# Binder edits against immunity protein 8 from Commensalibacter communis

The target is immunity protein 8 of a polymorphic toxin system from Commensalibacter communis, or possibly one domain of it.

Target sequence: MFITGHNFTIEIYKNLLLSEQDDIEFYLHYKGKVYFGWAFTIKAIYSIMEKDKHTGESANGNFFWATDMIIVREMNEKILLETINHIINKEPELIDHMFSIIK

Starting minibinder sequence: SQNEDIEQLMKLRGMLDEAQNDEEVREAADAMMELVEEIKGENPTEEQQEIMAKIEKIISDYKAASDEEKPEVVDQLSDRWRKLRMAIPPN

Folding the sequences together gives this model.
């Protein structure tokens, strides 16, 4: 599935309506480079930490971390598009700090 | 390589999310085991070893699960996918 901005493209392997309990990996195609990112909602993070509490993983769910992470208010195409568009146009220097280049 | 592992993880996540029958779930689980074995290498971390062991148990449980239990087992595979993704070191 592709979500197209003015000067970038977001690629995801999911072709379904996204929900607030989802976390989604994506490729960001921008200026001839390909970046990897991982979008979470607070609800998704909370759910993961609660599961870890039950299994004892991550110090009984006491912490959460991920590489290449952004946290979004809602998991849908509009919010993903608006988020990436904002970063690219307002804070482009953050791209290389927020996401890994995979080319 | 790390980039190839990430690509395989993204495809695997799609397989788990879209699986509609026992064969598709089994294919996703087998692909996850192959990826864990590929990442495990000569010096797996303790966390990687724990993920591997839990995936093996979940696959065994899936084979024994009733139709009513299978959705919960698939959710457990998705939980293991996240742990595996976190076990891949940053670039």
């Amino acid at each position: 599935m592709f979500i197209t901005g003015h000067n970038f493209t977001i690629e995801i392997y999911k072709n379904l309506l996204l929900s607030e309990q989802d976390d989604i990996e994506f490729y960001l195609h921008y200026k001839g480079k390909v970046y990897f990112g991982w979008a979470f909602t607070i609800k998704a993070i909370y759910s993961i930490m609660e599961k870890d509490k039950h299994t004892g993983e991550s110090a009984n769910g006491n912490f959460f971390w991920a590489t290449d992470m952004i946290i979004v208010r809602e998991m849908n195409e509009k919010i993903l598009l608006e988020t990436i568009n904002h970063i690219i146009n307002k804070e482009p220097e953050l791209i290389d700090h927020m996401f890994s280049i995979i080319k | 390589s790390q980039n190839e592992d990430i690509e395989q993880l993204m495809k695997l996540r799609g397989m788990l999310d879209e699986a509609q029958n026992d064969e598709e779930v089994r294919e996703a689980a087998d692909a996850m085991m192959e990826l864990v074995e590929e990442i495990k290498g000569e010096n797996p971390t303790e966390e990687q070893q724990e993920i591997m062991a839990k995936i093996e148990k979940i696959i065994s449980d899936y084979k024994a699960a009733s139709d009513e239990e299978k959705p919960e087992v698939v959710d457990q595979l998705s939980d293991r996918w996240r742990k595996l993704r976190m076990a891949i070191p940053p670039n």

All structures here are predictions, and every binding outcome is inferred from them rather than measured.

## Round 1: D17E

In binder helix 1, D17 lies against target K14 and forms a salt bridge with it. The calculation is indifferent to D17E, so the starting design remains the running best. The longer E17 keeps the negative charge but makes no lasting contact, suggesting that this exact pairing is dispensable.

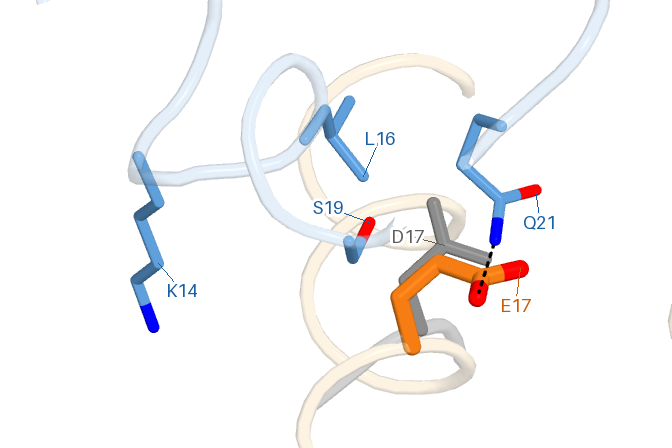
D17E near target K14 and L16, with the old side chain in gray, the new one in orange and target residues in blue. The close-ups each come from a single predicted structure, whose polar contacts are dashed; only those that persist from model to model count as bonds in the text.

## Round 2: K83N

Binder K83, in helix 4, forms a salt bridge with target D52, rests on E57 and hydrogen-bonds to S58. K83N is disfavored by the calculation and dropped. The variant cannot be placed reliably, perhaps because a short, neutral amide serves this acidic patch poorly.

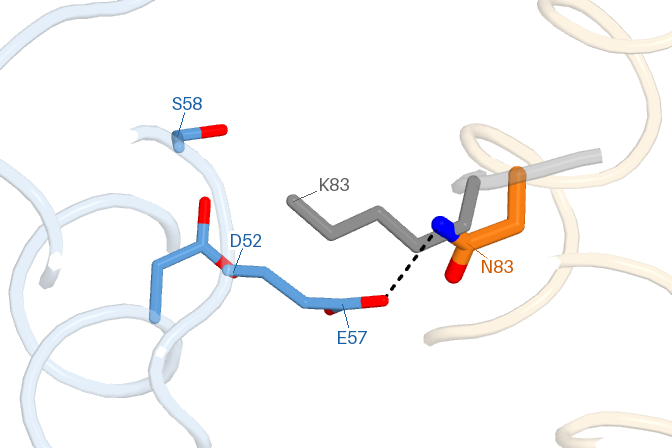
K83N with target D52, E57 and S58.

## Round 3: K83N and R85E

K83N, at the position facing target D52, is now paired with R85E. In the same helix, R85 lies on target F36 and W38, hydrogen-bonds to T67 and pairs with D68. The calculation disfavors the combination, and neither edit is kept. No dependable pose emerges. Glutamate could be repelled by target D68, but K83N already fares worse alone, so the cost of R85E is unknown.

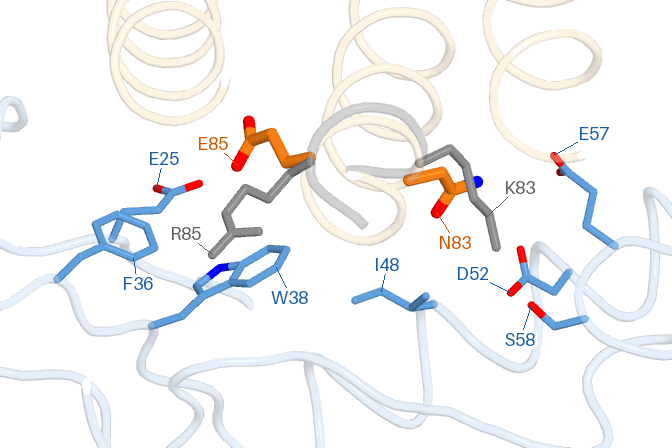
K83N and R85E laid onto the earlier pose, with target W38, D52 and E57 among the residues drawn.

## Round 4: E18N and K83H

Binder E18, in helix 1, only grazes target Y13 and N15, while K83 contacts D52, E57 and S58. The pair is favored by the calculation and becomes the running best.

N18 rests against target L16, and the H83 ring meets W65. Binder E7 gains packing and a hydrogen bond with target Y13, while N3 loses its bond to the I102 backbone. A better fit of helix 1 may explain the gain, although neither edit can be credited individually.

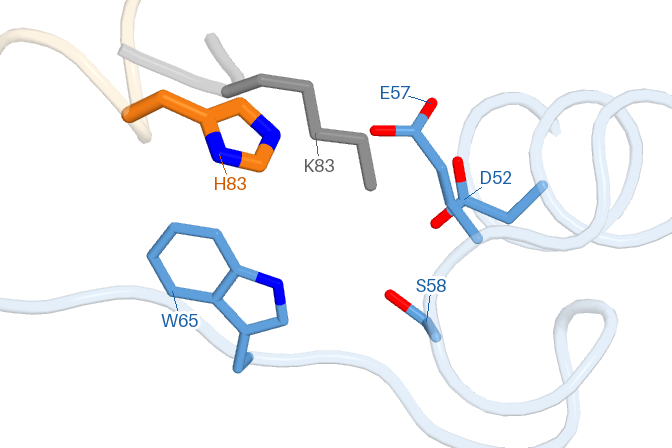
K83H with target D52, E57, S58 and W65.

## Round 5: E7P and N18E

Both edits fall in helix 1. Binder E7 touches and hydrogen-bonds to target Y13 and has a backbone hydrogen bond with Y27; N18 touches target L16. The calculation strongly disfavors this variant, which is discarded. Its placement is uncertain. Proline lacks an amide hydrogen and may distort the helix, but the return to E18 could also be responsible.

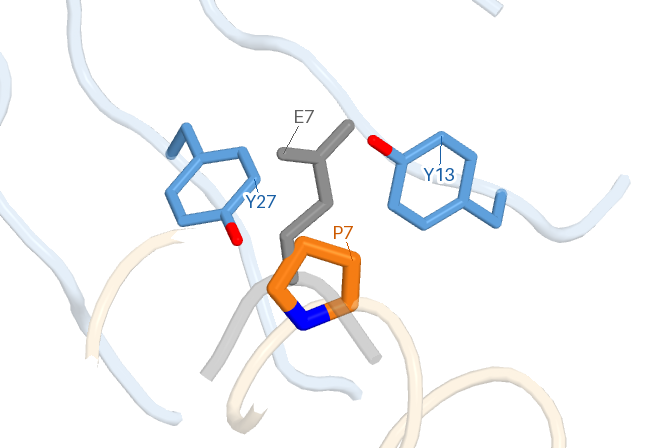
E7P with target Y13 and Y27.

## Round 6: D17Q

Binder D17 still forms its salt bridge with target K14. D17Q is strongly disfavored, and aspartate stays. No reliable complex is predicted. Since glutamate was tolerated in the starting design, negative charge here may matter more than a particular contact.

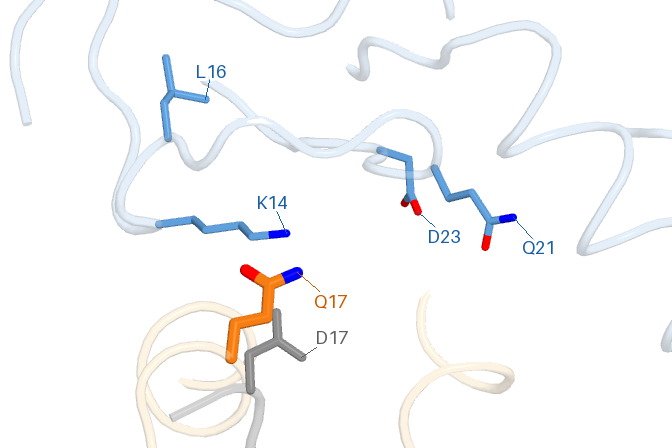
D17Q with target K14, L16, Q21 and D23.

## Round 7: E7V and D17F

Hydrophobic residues replace two acids in helix 1: E7, which contacts target Y13 and Y27, and D17, the partner of target K14. The calculation weighs heavily against the pair, leaving the running best unchanged. The binder finds no convincing position. Losing the charge at 17 would fit round 6, though valine also removes a hydrogen-bonding side chain and suits helices poorly.

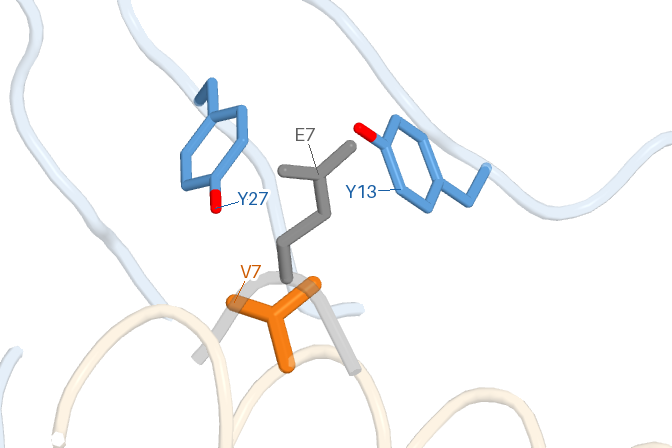
E7V laid onto the earlier pose, beside target Y13 and Y27.

## Round 8: R80Y

Binder R80, in helix 4, makes a salt bridge with target E57. R80Y proves strongly disfavored and is not retained. The predicted pose becomes unreliable, plausibly because a neutral aromatic ring cannot replace a long, flexible cation beside this loop glutamate.

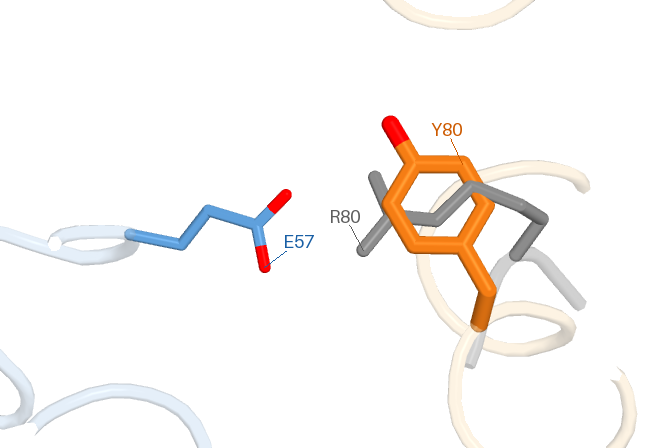
R80Y with target E57.

## Round 9: I58V

Binder I58, in helix 3, has no persistent contact with the target. The calculation favors I58V, which is carried forward.

V58 also stays clear of the target. Elsewhere, binder N18 gains a hydrogen bond to the target N15 backbone, and D79 and W81 regain contact with target K51 and E25, respectively. Binder I6 and E7 lose contacts with target Y27. Removing a methyl group may let the helices settle differently, but the contacts offer no direct explanation.

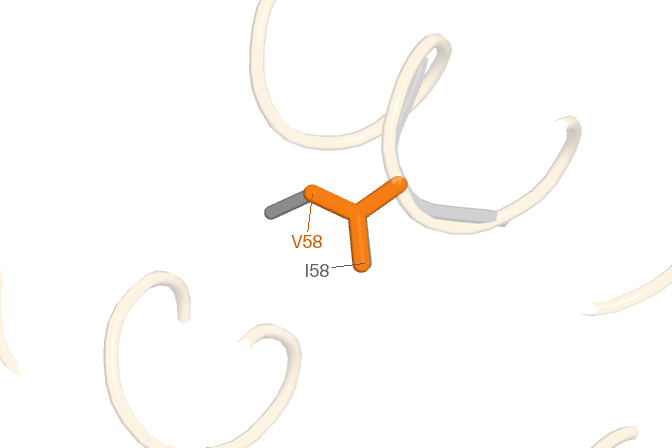
I58V with the old binder laid onto the new pose and no target residue close enough to draw.

## Round 10: N18E

Binder N18 now hydrogen-bonds to the backbone of target Y13 and N15 and lies against N15. On its own, N18E is strongly disfavored by the calculation, so asparagine remains. The variant has no trustworthy pose. Asparagine can donate hydrogen bonds to backbone carbonyls, whereas charged glutamate cannot. The starting design accommodates E18, so this dependence may belong to the edited interface.

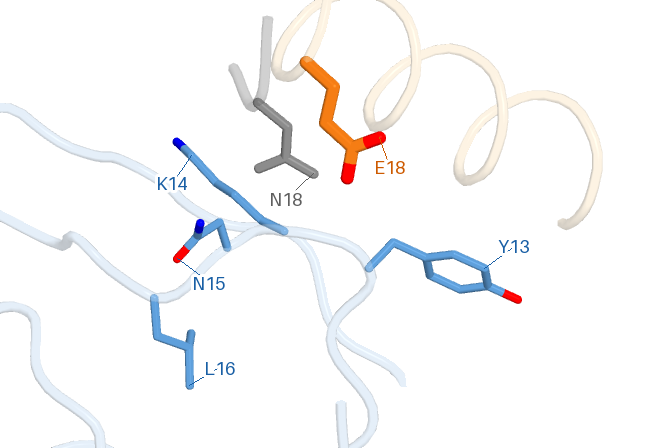
N18E with target Y13, K14, N15 and L16.

## Round 11: G14A

Binder G14, in helix 1, makes only marginal contact with target Y13. The calculation strongly disfavors G14A, and the edit is dropped. The added methyl group does press on Y13. Although alanine usually stabilizes helices, glycine may leave room that the tyrosine needs for a close approach.

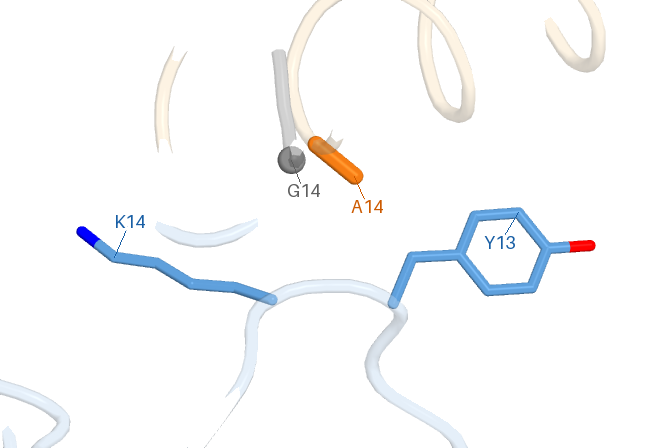
G14A with target Y13 and K14.

## Round 12: E7K and K11Q

These helix 1 residues both meet target Y13, E7 through a hydrogen bond and K11 through packing. Together the edits are strongly disfavored, and neither is adopted. Q11 still rests on target Y13, but K7 only brushes Y13 and Y27. The lost hydrogen bond is a possible cause, though the two edits are not separated.

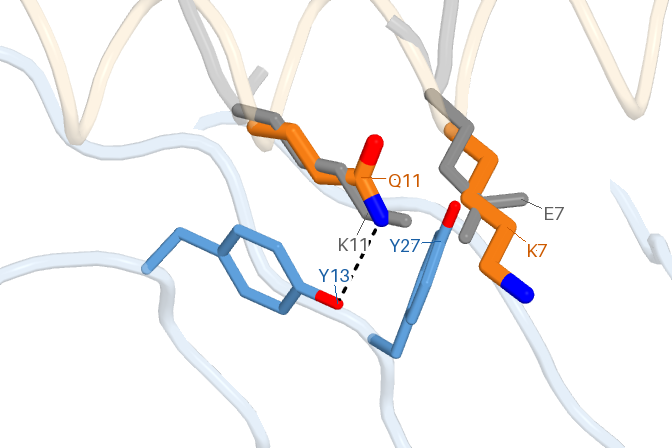
E7K and K11Q with target Y13 and Y27.

## Round 13: L9M

Binder L9 sits in helix 1 without any regular target contact. L9M is favored by the calculation and enters the running best.

M9 makes no such contact either. Binder N3 and E7 now reach target F36, and E7 hydrogen-bonds to Y27, while the salt bridges from binder K54 to target E57 and binder D79 to target K51 disappear. The flexible methionine may indirectly adjust how helix 1 meets the aromatic surface.

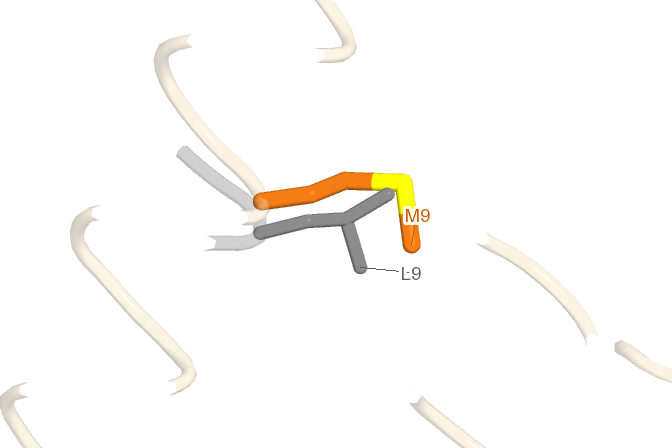
L9M, with no target residue close enough to draw.

## Round 14: N3R and K54E

Binder N3, early in helix 1, lies on target F36, and K54, in helix 3, just skims target E57. This pair is disfavored by the calculation and set aside. R3 only grazes target I102, and E54 makes no stable contact. Binder M86 gains target A66, but I6 and E7 both leave F36. Looser packing on that ring may contribute, as may a new acid near target E57.

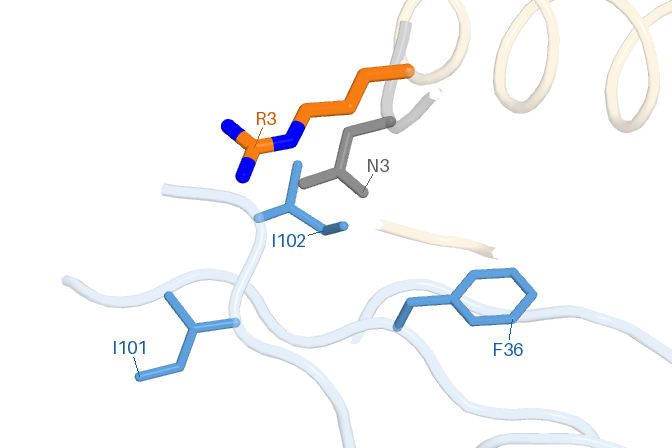
N3R with target F36, I101 and I102.

## Round 15: M33L and H83K

Binder M33, in helix 2, has no consistent target contact. H83, in helix 4, now hydrogen-bonds to target D52 and rests on E57. The calculation favors the two edits, and both are kept.

L33 remains off the interface, while K83 restores the salt bridge with target D52 and stays on E57. Binder R82 regains its salt bridge with target D23, despite approaching the like-charged K51. Better charge pairing is a plausible reason, but L33 may contribute. Histidine therefore need not have driven the gain in round 4.

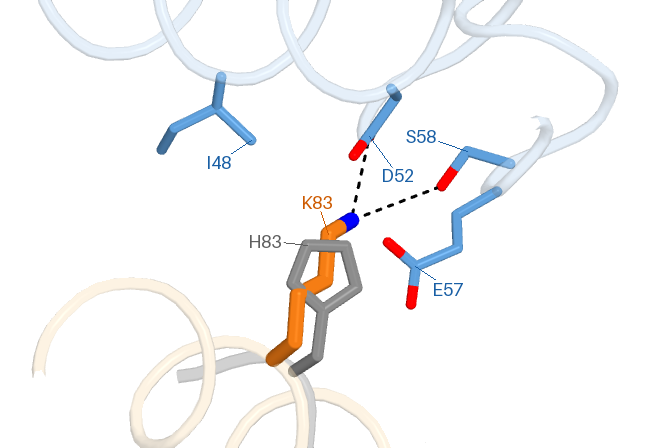
H83K with target I48, D52, E57 and S58.

## Round 16: L12I and E47Q

Neither binder L12, in helix 1, nor E47, in helix 3, holds a contact with the target. The combination is favored by the calculation and becomes the running best.

The new residues likewise make none. Binder M10 gains packing on target Y13, and R13 and N18 gain hydrogen bonds to the backbone of target D23 and Y13, respectively. Binder E7 loses its bond to target Y27, and M15 leaves Y13. The benefit appears indirect and cannot be assigned to either edit.

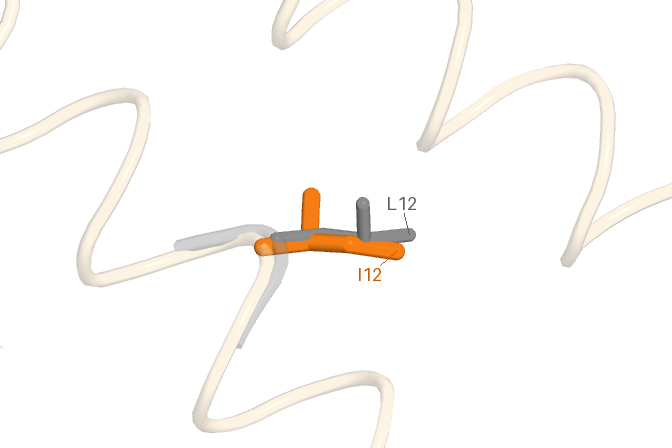
L12I, with no target residue near enough to be shown.

## Round 17: M10R and K11L

In helix 1, binder M10 nestles among target Y13, E25, F26, Y27 and F36, while K11 lies on Y13. The calculation disfavors the pair, so the running best stands.

L11 still touches target Y13. R10 keeps most of the packing and adds a salt bridge to target E25 and hydrogen bonds to the F26 and G37 backbone. These may not repay the cost of burying a charge among aromatic rings, although K11L could share the blame.

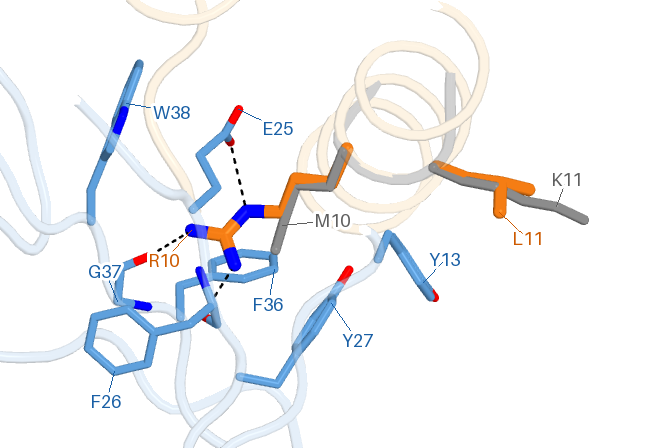
M10R and K11L with target Y13, E25, F26, Y27, F36, G37 and W38.

## Round 18: E7K and M10Q

Binder E7 now lies on target Y27 and F36, next to the largely aromatic site holding M10. These edits are strongly disfavored by the calculation and are not kept.

K7 touches target Y13 and Y27, and Q10 hydrogen-bonds to E25 and Y27. Both leave target F36, as do binder N3 and I6, and N18 loses its bond to the Y13 backbone. Polar bonds seem a poor substitute for this packing, but E7K also appears in round 12, so M10Q cannot be singled out.

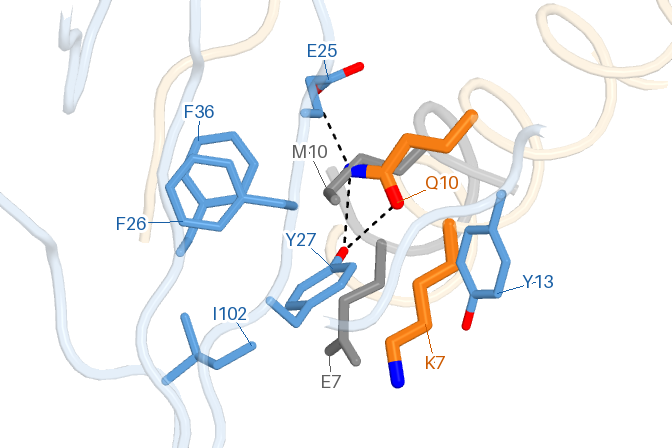
E7K and M10Q with target Y13, E25, F26, Y27, F36 and I102.

## The final design and the target's preferences

The overall best is the round 16 design, which the calculation strongly favors over the start and places with confidence. It carries L9M, L12I, E18N, M33L, E47Q and I58V, with lysine restored at 83.

Final sequence: SQNEDIEQMMKIRGMLDNAQNDEEVREAADAMLELVEEIKGENPTEQQQEIMAKIEKVISDYKAASDEEKPEVVDQLSDRWRKLRMAIPPN

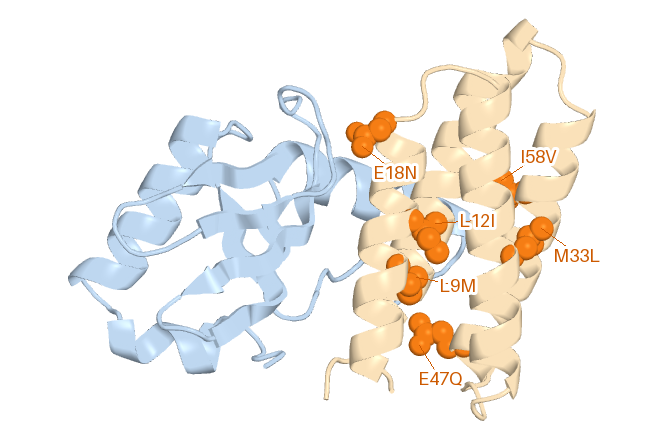
The final complex, with the target in pale blue, the binder in pale orange and side chains that differ from the start as orange spheres.

The predictions favor a helix 1 that fits closely against target Y13, Y27 and F36. Binder M10 supplies a flexible, nonpolar center, flanked by N3, I6, E7 and K11, while R13 pairs with target D23. Single edits support glycine at 14, an acid at 17 near target K14, and asparagine at 18 to bond with the loop backbone.

On helix 4, the predictions favor positive side chains facing target acids: binder R80 with E57 and K83 with D52, although histidine is also accommodated at 83. In the final model, binder R82 and R85 pair with target D23 and E25 and lie on W38. Binder M86 covers target W38, F40 and F64, and P90 in the adjoining loop rests on F36. None of these four is edited alone.

Edits to avoid include alanine at 14, glutamine at 17, a return to glutamate at 18, tyrosine at 80 and asparagine at 83. Replacing E7 or making position 10 polar is also disfavored, though only in combinations. Added contacts do not guarantee better predicted binding, and five of the six retained edits are conservative changes that make no steady contact with the target.